Mutating a nanobody against a LuxR-type domain protein

The target is an HTH luxR-type domain-containing protein from Flavobacteriales.

Target sequence: MGLIKDKENVIKQKNLERDKLKQKLNVAFDEVISLAKENDASFLIRFQEVYPKVCEKLLEVNPKLVNTELSLCAMIWLNFSSKNIAQYTHVQPKTVQTKKYRLRKKLDLPEGTNLYVWIKNL

Starting nanobody, numbered sequentially rather than by an antibody scheme: EVQLVESGGGQVETGGSLRLSCQASGSTSSILFMAWFRQRPGKEREFVATIIIESGSTTYGSSVKGRFTISRDNAKSTVYLQMNSLKPEDTAVYYCYALLKDDTSWGQGTQVTVSS

In silico complex, binder last:
Amino acid sequence: MGLIKDKENVIKQKNLERDKLKQKLNVAFDEVISLAKENDASFLIRFQEVYPKVCEKLLEVNPKLVNTELSLCAMIWLNFSSKNIAQYTHVQPKTVQTKKYRLRKKLDLPEGTNLYVWIKNL
Amino acid sequence: EVQLVESGGGQVETGGSLRLSCQASGSTSSILFMAWFRQRPGKEREFVATIIIESGSTTYGSSVKGRFTISRDNAKSTVYLQMNSLKPEDTAVYYCYALLKDDTSWGQGTQVTVSS
Repeated sequence: MGLIKDKENVIKQKNLERDKLKQKLNVAFDEVISLAKENDASFLIRFQEVYPKVCEKLLEVNPKLVNTELSLCAMIWLNFSSKNIAQYTHVQPKTVQTKKYRLRKKLDLPEGTNLYVWIKNL
Repeated sequence: EVQLVESGGGQVETGGSLRLSCQASGSTSSILFMAWFRQRPGKEREFVATIIIESGSTTYGSSVKGRFTISRDNAKSTVYLQMNSLKPEDTAVYYCYALLKDDTSWGQGTQVTVSS
């Protein structure tokens, strides 16, 4: 009886730890989304804290990427459309398309590569 | 503008340790995060570690995780890379990097050589 109760308590503790982690991740994701929509200056830094591997991989591909280019990659990774990005950053959609074109060149992507798929698979 | 100067490189035997330093000067309050990259012989430059200046949050490349530790001394505007359990494949030029809002800054690099 004592040994079975000990195992049940260990399982309970692991389930509680998993639920706490899941809640933390949901809150962090919502915060990152809100910062992007607000065009907040903290967006990229918070994105880097929550999803560090994205920026790490991007800088390995091109270490000359700057904050504004990394921020665009982060918004693409979050699956924001050009229309969304233009709205949040207060520019025209055509400006976002030009930035995406320049980003493709800076990342040296093969012709025909889908930018959103490529960034998501980092 | 920000200038970065690395130091602490050198030659060490397998299993040894080294501590790299990167001192920042200039407009250091504009730095968002700092990082270490390295370029191994015949390889592309690769990510090693980052530290976010305000929060102290760190991340590491998979090949160095658990062996290397990045840290910062805010009073000295200096970032460190403590490298433990060094392997021959850690032989590289190590570069300090700083991300600013509209620019980046790179150090000139410091050589680390790990002998078998």

All structures and binding outcomes here are computed predictions, and none has been measured.

1. Problem: Is T59H, in the binder's CDR2, beneficial, detrimental or neutral? Solution: Strongly beneficial, by prediction. Threonine rests against target P52 and hydrogen-bonds to target E56. Histidine keeps both contacts and also packs against E56, although binder L99 loses touch with target N67. The ring probably helps by covering more helix surface while still bonding to the carboxylate. This design becomes the reference, the best so far, on which the next round builds.

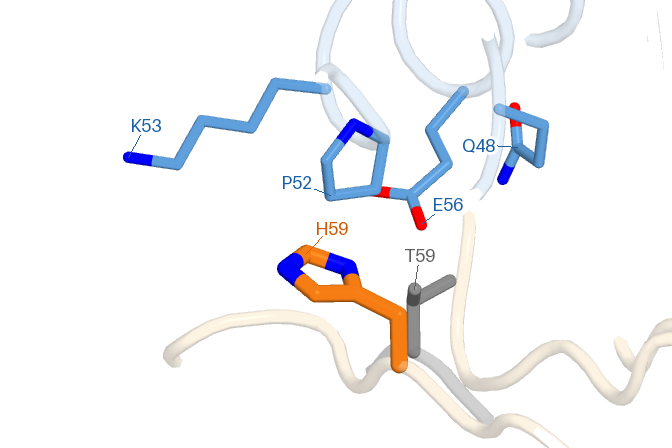
T59H, with the old side chain gray, the new one orange, and target Q48, P52, K53 and E56 blue. Only one of the repeated predictions is pictured each time, with dashes for its possible hydrogen bonds; a bond that most other predictions lack is treated as absent in the text.

2. Problem: Does Y97W, in CDR3, make the nanobody a weaker binder? Solution: Yes, it is predicted to be far weaker. Tyrosine lies against target L59, whereas the tryptophan variant cannot be placed reliably on the target. The double ring may be too bulky for this spot.

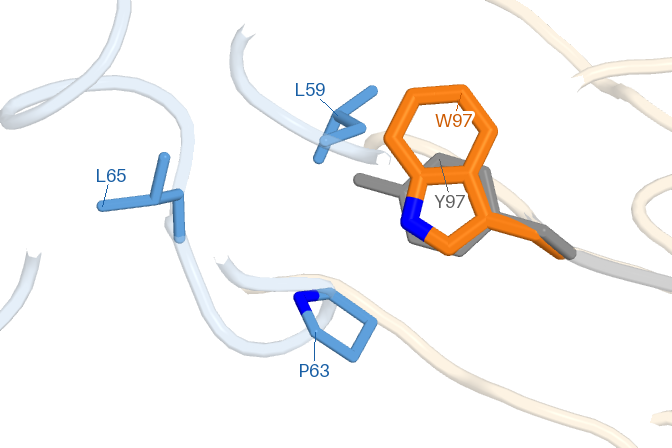
Y97W beside target L59, P63 and L65.

3. Problem: After S57P/L99Y/D102E, does the binder attach better? Solution: No, it is expected to attach far less well. In the reference, CDR2's S57 grazes target E49, while in CDR3, L99 packs against target V66 and L70, and D102 grazes that same valine. No dependable complex emerges for the variant. Proline could distort CDR2, or tyrosine could crowd a hydrophobic patch, but their effects cannot be separated.

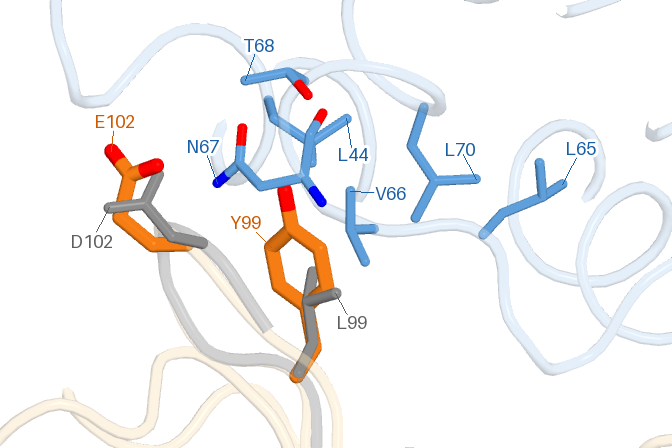
L99Y/D102E overlaid on the reference pose, near target L44, V66, N67 and L70.

4. Problem: Does L32I/Y97D/L100V tend to improve or spoil binding? Solution: It spoils predicted binding badly. Beforehand, CDR1's L32 meets target I45, Y97 meets target L59, and CDR3's L100 brushes target N67. Afterward, the binder's placement is uncertain. A charged aspartate facing leucine is a plausible cause, though this round does not isolate it.

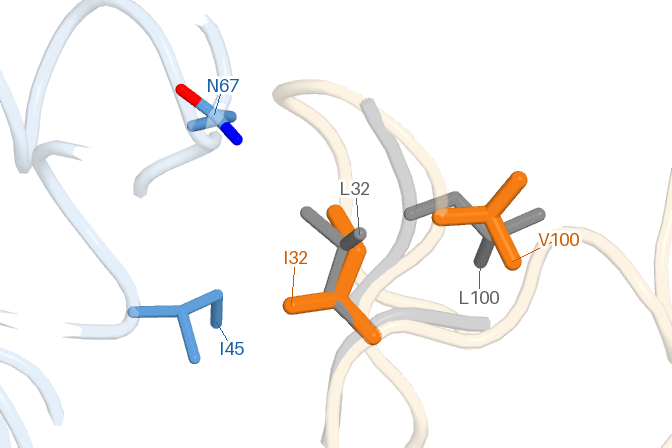
L32I/L100V overlaid on the reference pose, with target I45 and N67.

5. Problem: Does T104N, in CDR3, improve recognition of the target? Solution: No, modelled recognition is about the same. Threonine's packing against target V66 gives way to a hydrogen bond from asparagine to the backbone of target L65. The two interactions may be of similar worth, and the reference keeps T104.

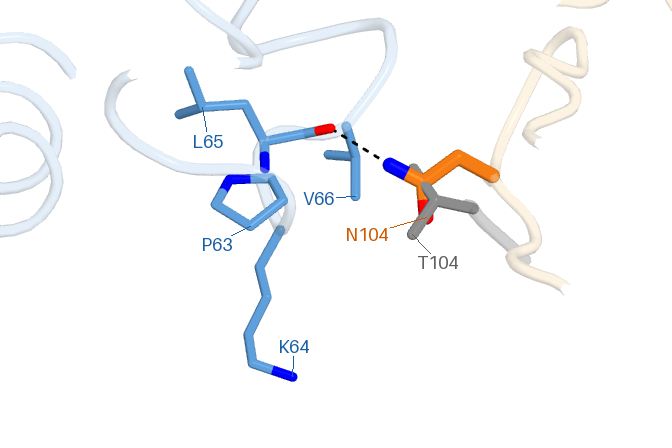
T104N alongside target P63, K64, L65 and V66.

6. Problem: Which label fits L32R/I52N/S55N: beneficial, detrimental or neutral? Solution: Highly detrimental, as computed. Binder L32 and CDR2's I52 both lean on target I45. I52 also reaches target Q48 and E49, and binder S55 hydrogen-bonds to that glutamate. The variant finds no convincing position. Replacing two hydrophobic side chains with charged or polar ones probably undermines this patch, but no single mutation can be blamed.

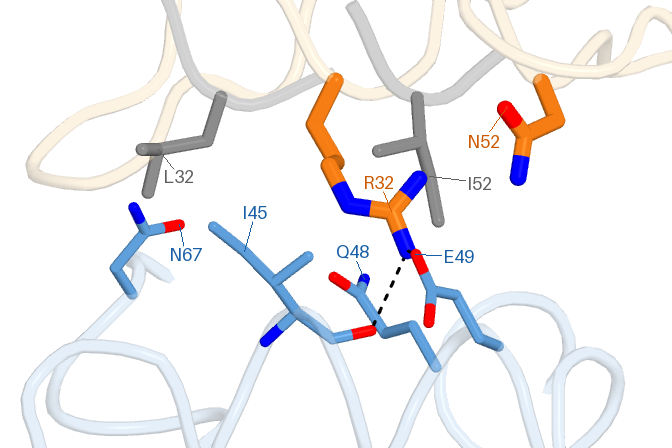
L32R/I52N with target I45, Q48, E49 and N67.

7. Problem: Does S55Q, in CDR2, weaken binding? Solution: Yes, predicted binding is weaker. Serine's hydrogen bond to target E49 disappears, and glutamine only skims target I45 and E49, although binder L99 regains target N67. Glutamine can also donate hydrogen bonds, but is perhaps too long to do so here.

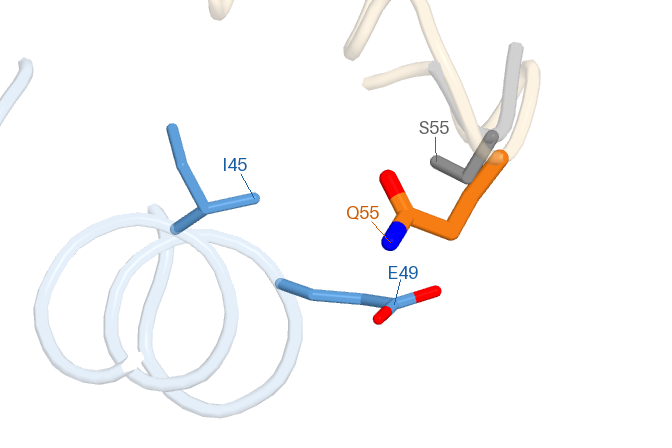
S55Q near target I45 and E49.

8. Problem: With I52L in CDR2, does the binder attach better? Solution: No, it is modelled to attach about as before. Isoleucine contacts target I45, Q48 and E49, while leucine retains only E49. This suggests some tolerance for the shape of the hydrophobic side chain. I52 stays.

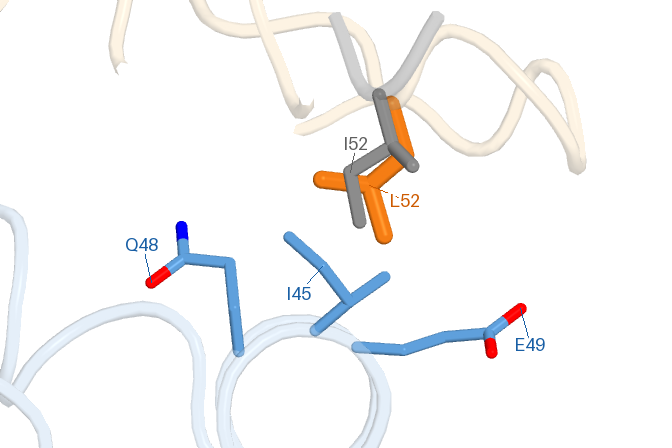
I52L beside target I45, Q48 and E49.

9. Problem: Is Y97N likely to improve or spoil binding? Solution: It is predicted to spoil it severely. The reference sets an aromatic ring against target L59, and with asparagine no trustworthy arrangement is found. A small polar amide presumably cannot replace that nonpolar surface.

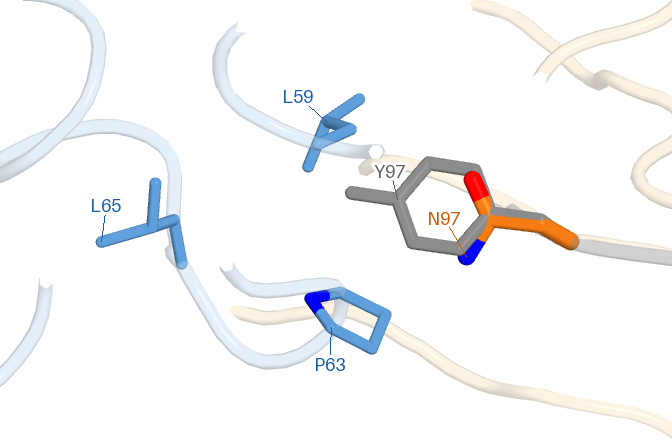
Y97N overlaid on the reference pose, with target L59, P63 and L65.

10. Problem: Does D103F, in CDR3, confer improved recognition? Solution: No, computed recognition is essentially unaffected. Aspartate scarcely reaches target V66, and phenylalanine makes no lasting contact, so its ring seems to go unused. Binder L99 recovers its contact with target N67, but the mutation is not kept.

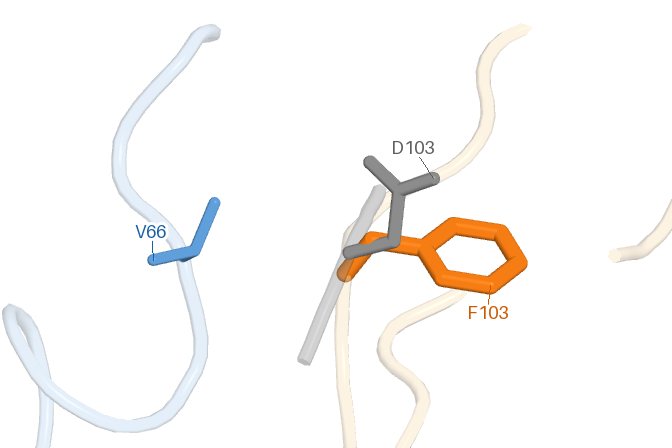
D103F with target V66.

11. Problem: Is L32N, in CDR1, beneficial, detrimental or neutral? Solution: Strongly detrimental in the prediction. Leucine packs against target I45, whereas asparagine only brushes target L44, I45 and N67. The binder's framework W106 also loses its hydrogen bond to the backbone of target P63. In this reference, losing the hydrophobic contact may loosen the wider interface.

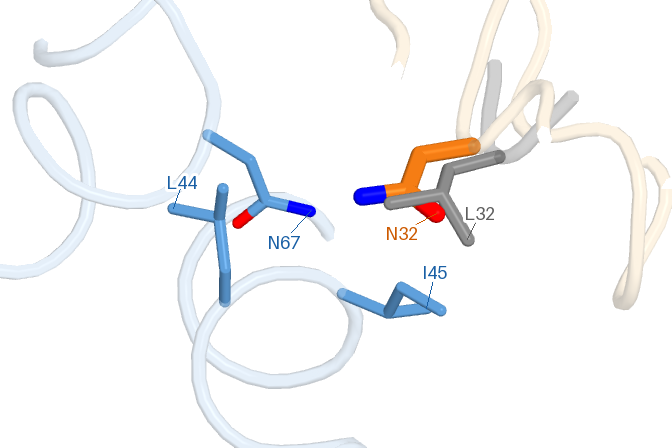
L32N near target L44, I45 and N67.

12. Problem: Does L32I alone make a weaker binder? Solution: Yes, it is predicted to be weaker. Isoleucine keeps the contact with target I45 and adds one with target N67, which also gains a backbone-to-backbone hydrogen bond with binder K101. These contacts do not explain the decline.

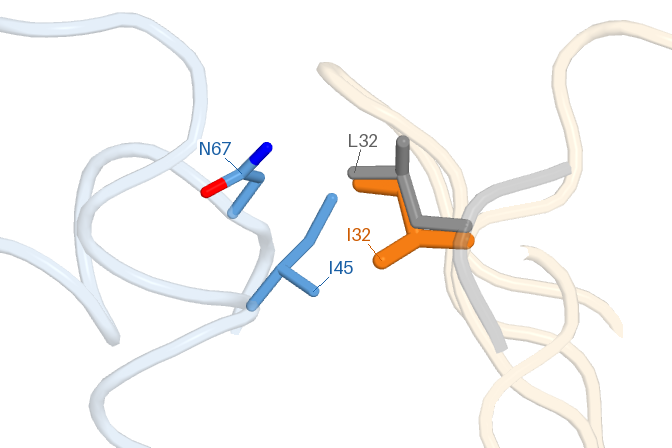
L32I with target I45 and N67.

13. Problem: After L32M/S55K/K101L, does the binder attach better? Solution: No, it is expected to attach less well. Methionine preserves packing against target I45. K55 trades serine's hydrogen bond for packing and a salt bridge with target E49, but sits near the positively charged target R46. In CDR3, K101 grazes target N67, and L101 grazes target N67 and T68. Charge repulsion may offset the salt bridge, though any of the mutations could contribute.

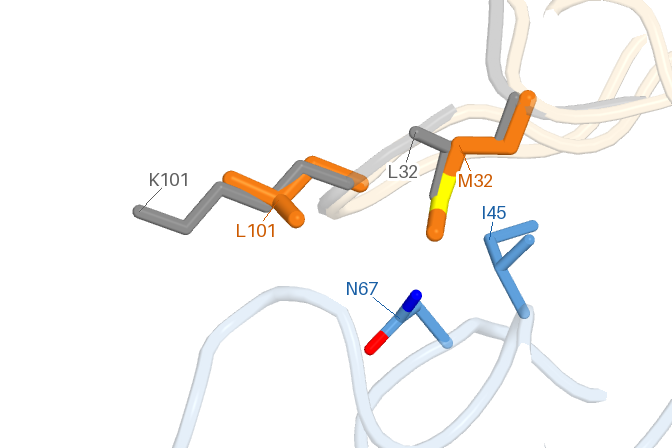
L32M/K101L near target I45 and N67.

14. Problem: Does L32D tend to improve or spoil binding? Solution: It greatly spoils modelled binding. With aspartate replacing the leucine that covers target I45, the binder has no reliable placement. Burying a carboxylate against that nonpolar side chain is probably costly.

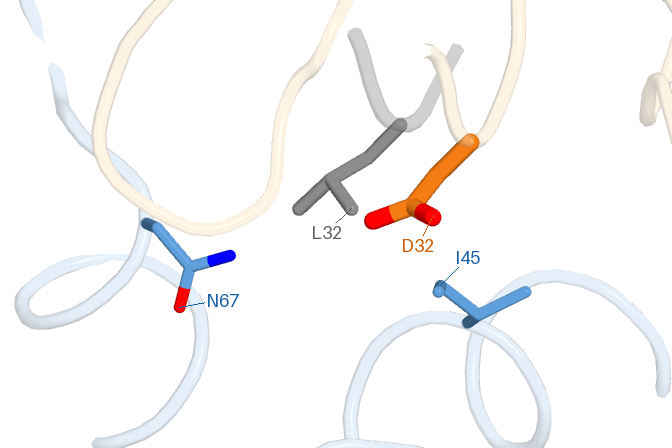
L32D beside target I45 and N67.

15. Problem: Does Y97F confer improved recognition? Solution: Yes, predicted recognition improves. Phenylalanine packs against target L59 as tyrosine does, and binder L99 regains target N67. That regained contact also appears in rounds without improvement, so the likelier explanation is a ring of the same size without a polar hydroxyl. This fits the poor results with larger tryptophan and polar asparagine. T59H/Y97F becomes the reference.

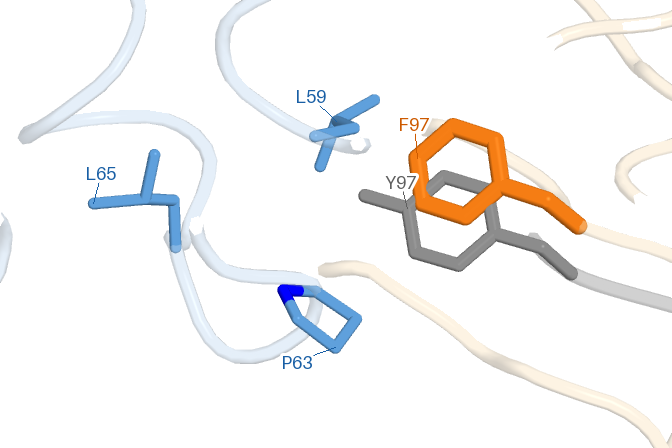
Y97F with target L59, P63 and L65.

16. Problem: Is L32N/F33W/D103G beneficial, detrimental or neutral? Solution: Beneficial, by prediction. N32 packs against target I45, as leucine does. In CDR1, F33 contacts target I45 and Q48, while W33 contacts target Q48 and C55. Where D103 only grazes target N67, G103 bonds to it through its backbone. Binder S57 also gains packing against target E49. L32N alone fares badly in the earlier reference, so the larger ring or flexible glycine may compensate for it, but no mutation can take individual credit. All three are kept.

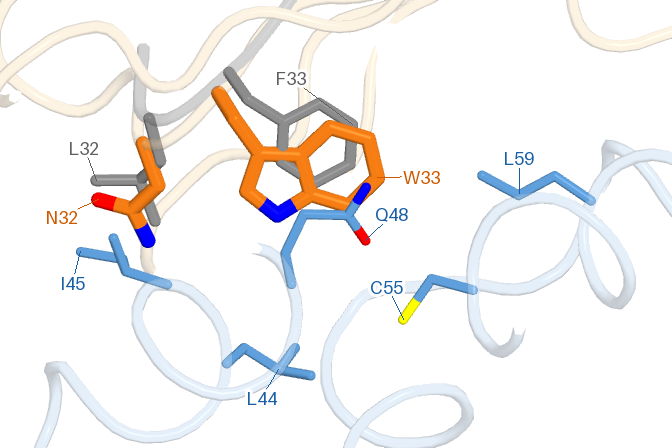
L32N/F33W among target L44, I45, Q48, C55 and L59.

The best design overall is L32N/F33W/T59H/Y97F/D103G, which has a confidently modelled interface and is predicted to bind far better than the start: EVQLVESGGGQVETGGSLRLSCQASGSTSSINWMAWFRQRPGKEREFVATIIIESGSTHYGSSVKGRFTISRDNAKSTVYLQMNSLKPEDTAVYYCFALLKDGTSWGQGTQVTVSS

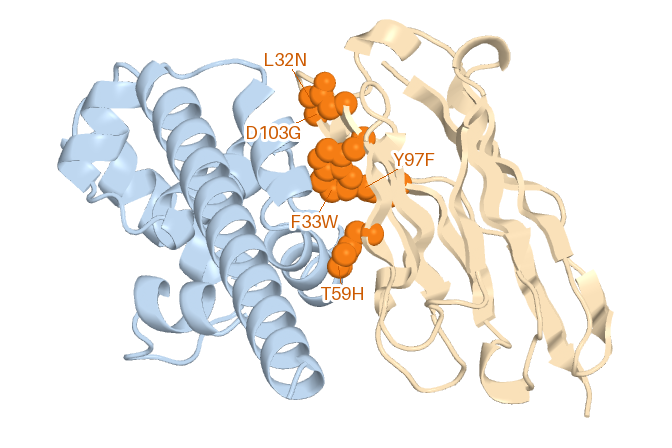
The final complex, with the target pale blue, the binder pale orange, and side chains that differ from the start as orange spheres.

On this target, the predictions favor snug nonpolar packing combined with well-placed hydrogen bonds. The clearest preferences are histidine at binder position 59, against target P52 and E56, and phenylalanine at 97, against target L59. They also favor a short serine at 55 for target E49, and accept isoleucine or leucine at 52. Position 32, facing target I45, prefers leucine to every single replacement tried, and asparagine succeeds only in the design that also carries W33, F97 and G103.

In the final model, binder W33 covers target Q48 and C55, and L99 meets target L44 and N67. The backbones of binder K101 and G103 bond to that asparagine. Framework F37, R45, F47 and W106, never varied here, together contact target E56, L59, E60 and P63.

The predictions argue against tryptophan or a small polar residue at binder position 97, charge at 32, and long side chains at 55. They also show that an added contact, even a salt bridge, need not improve expected binding.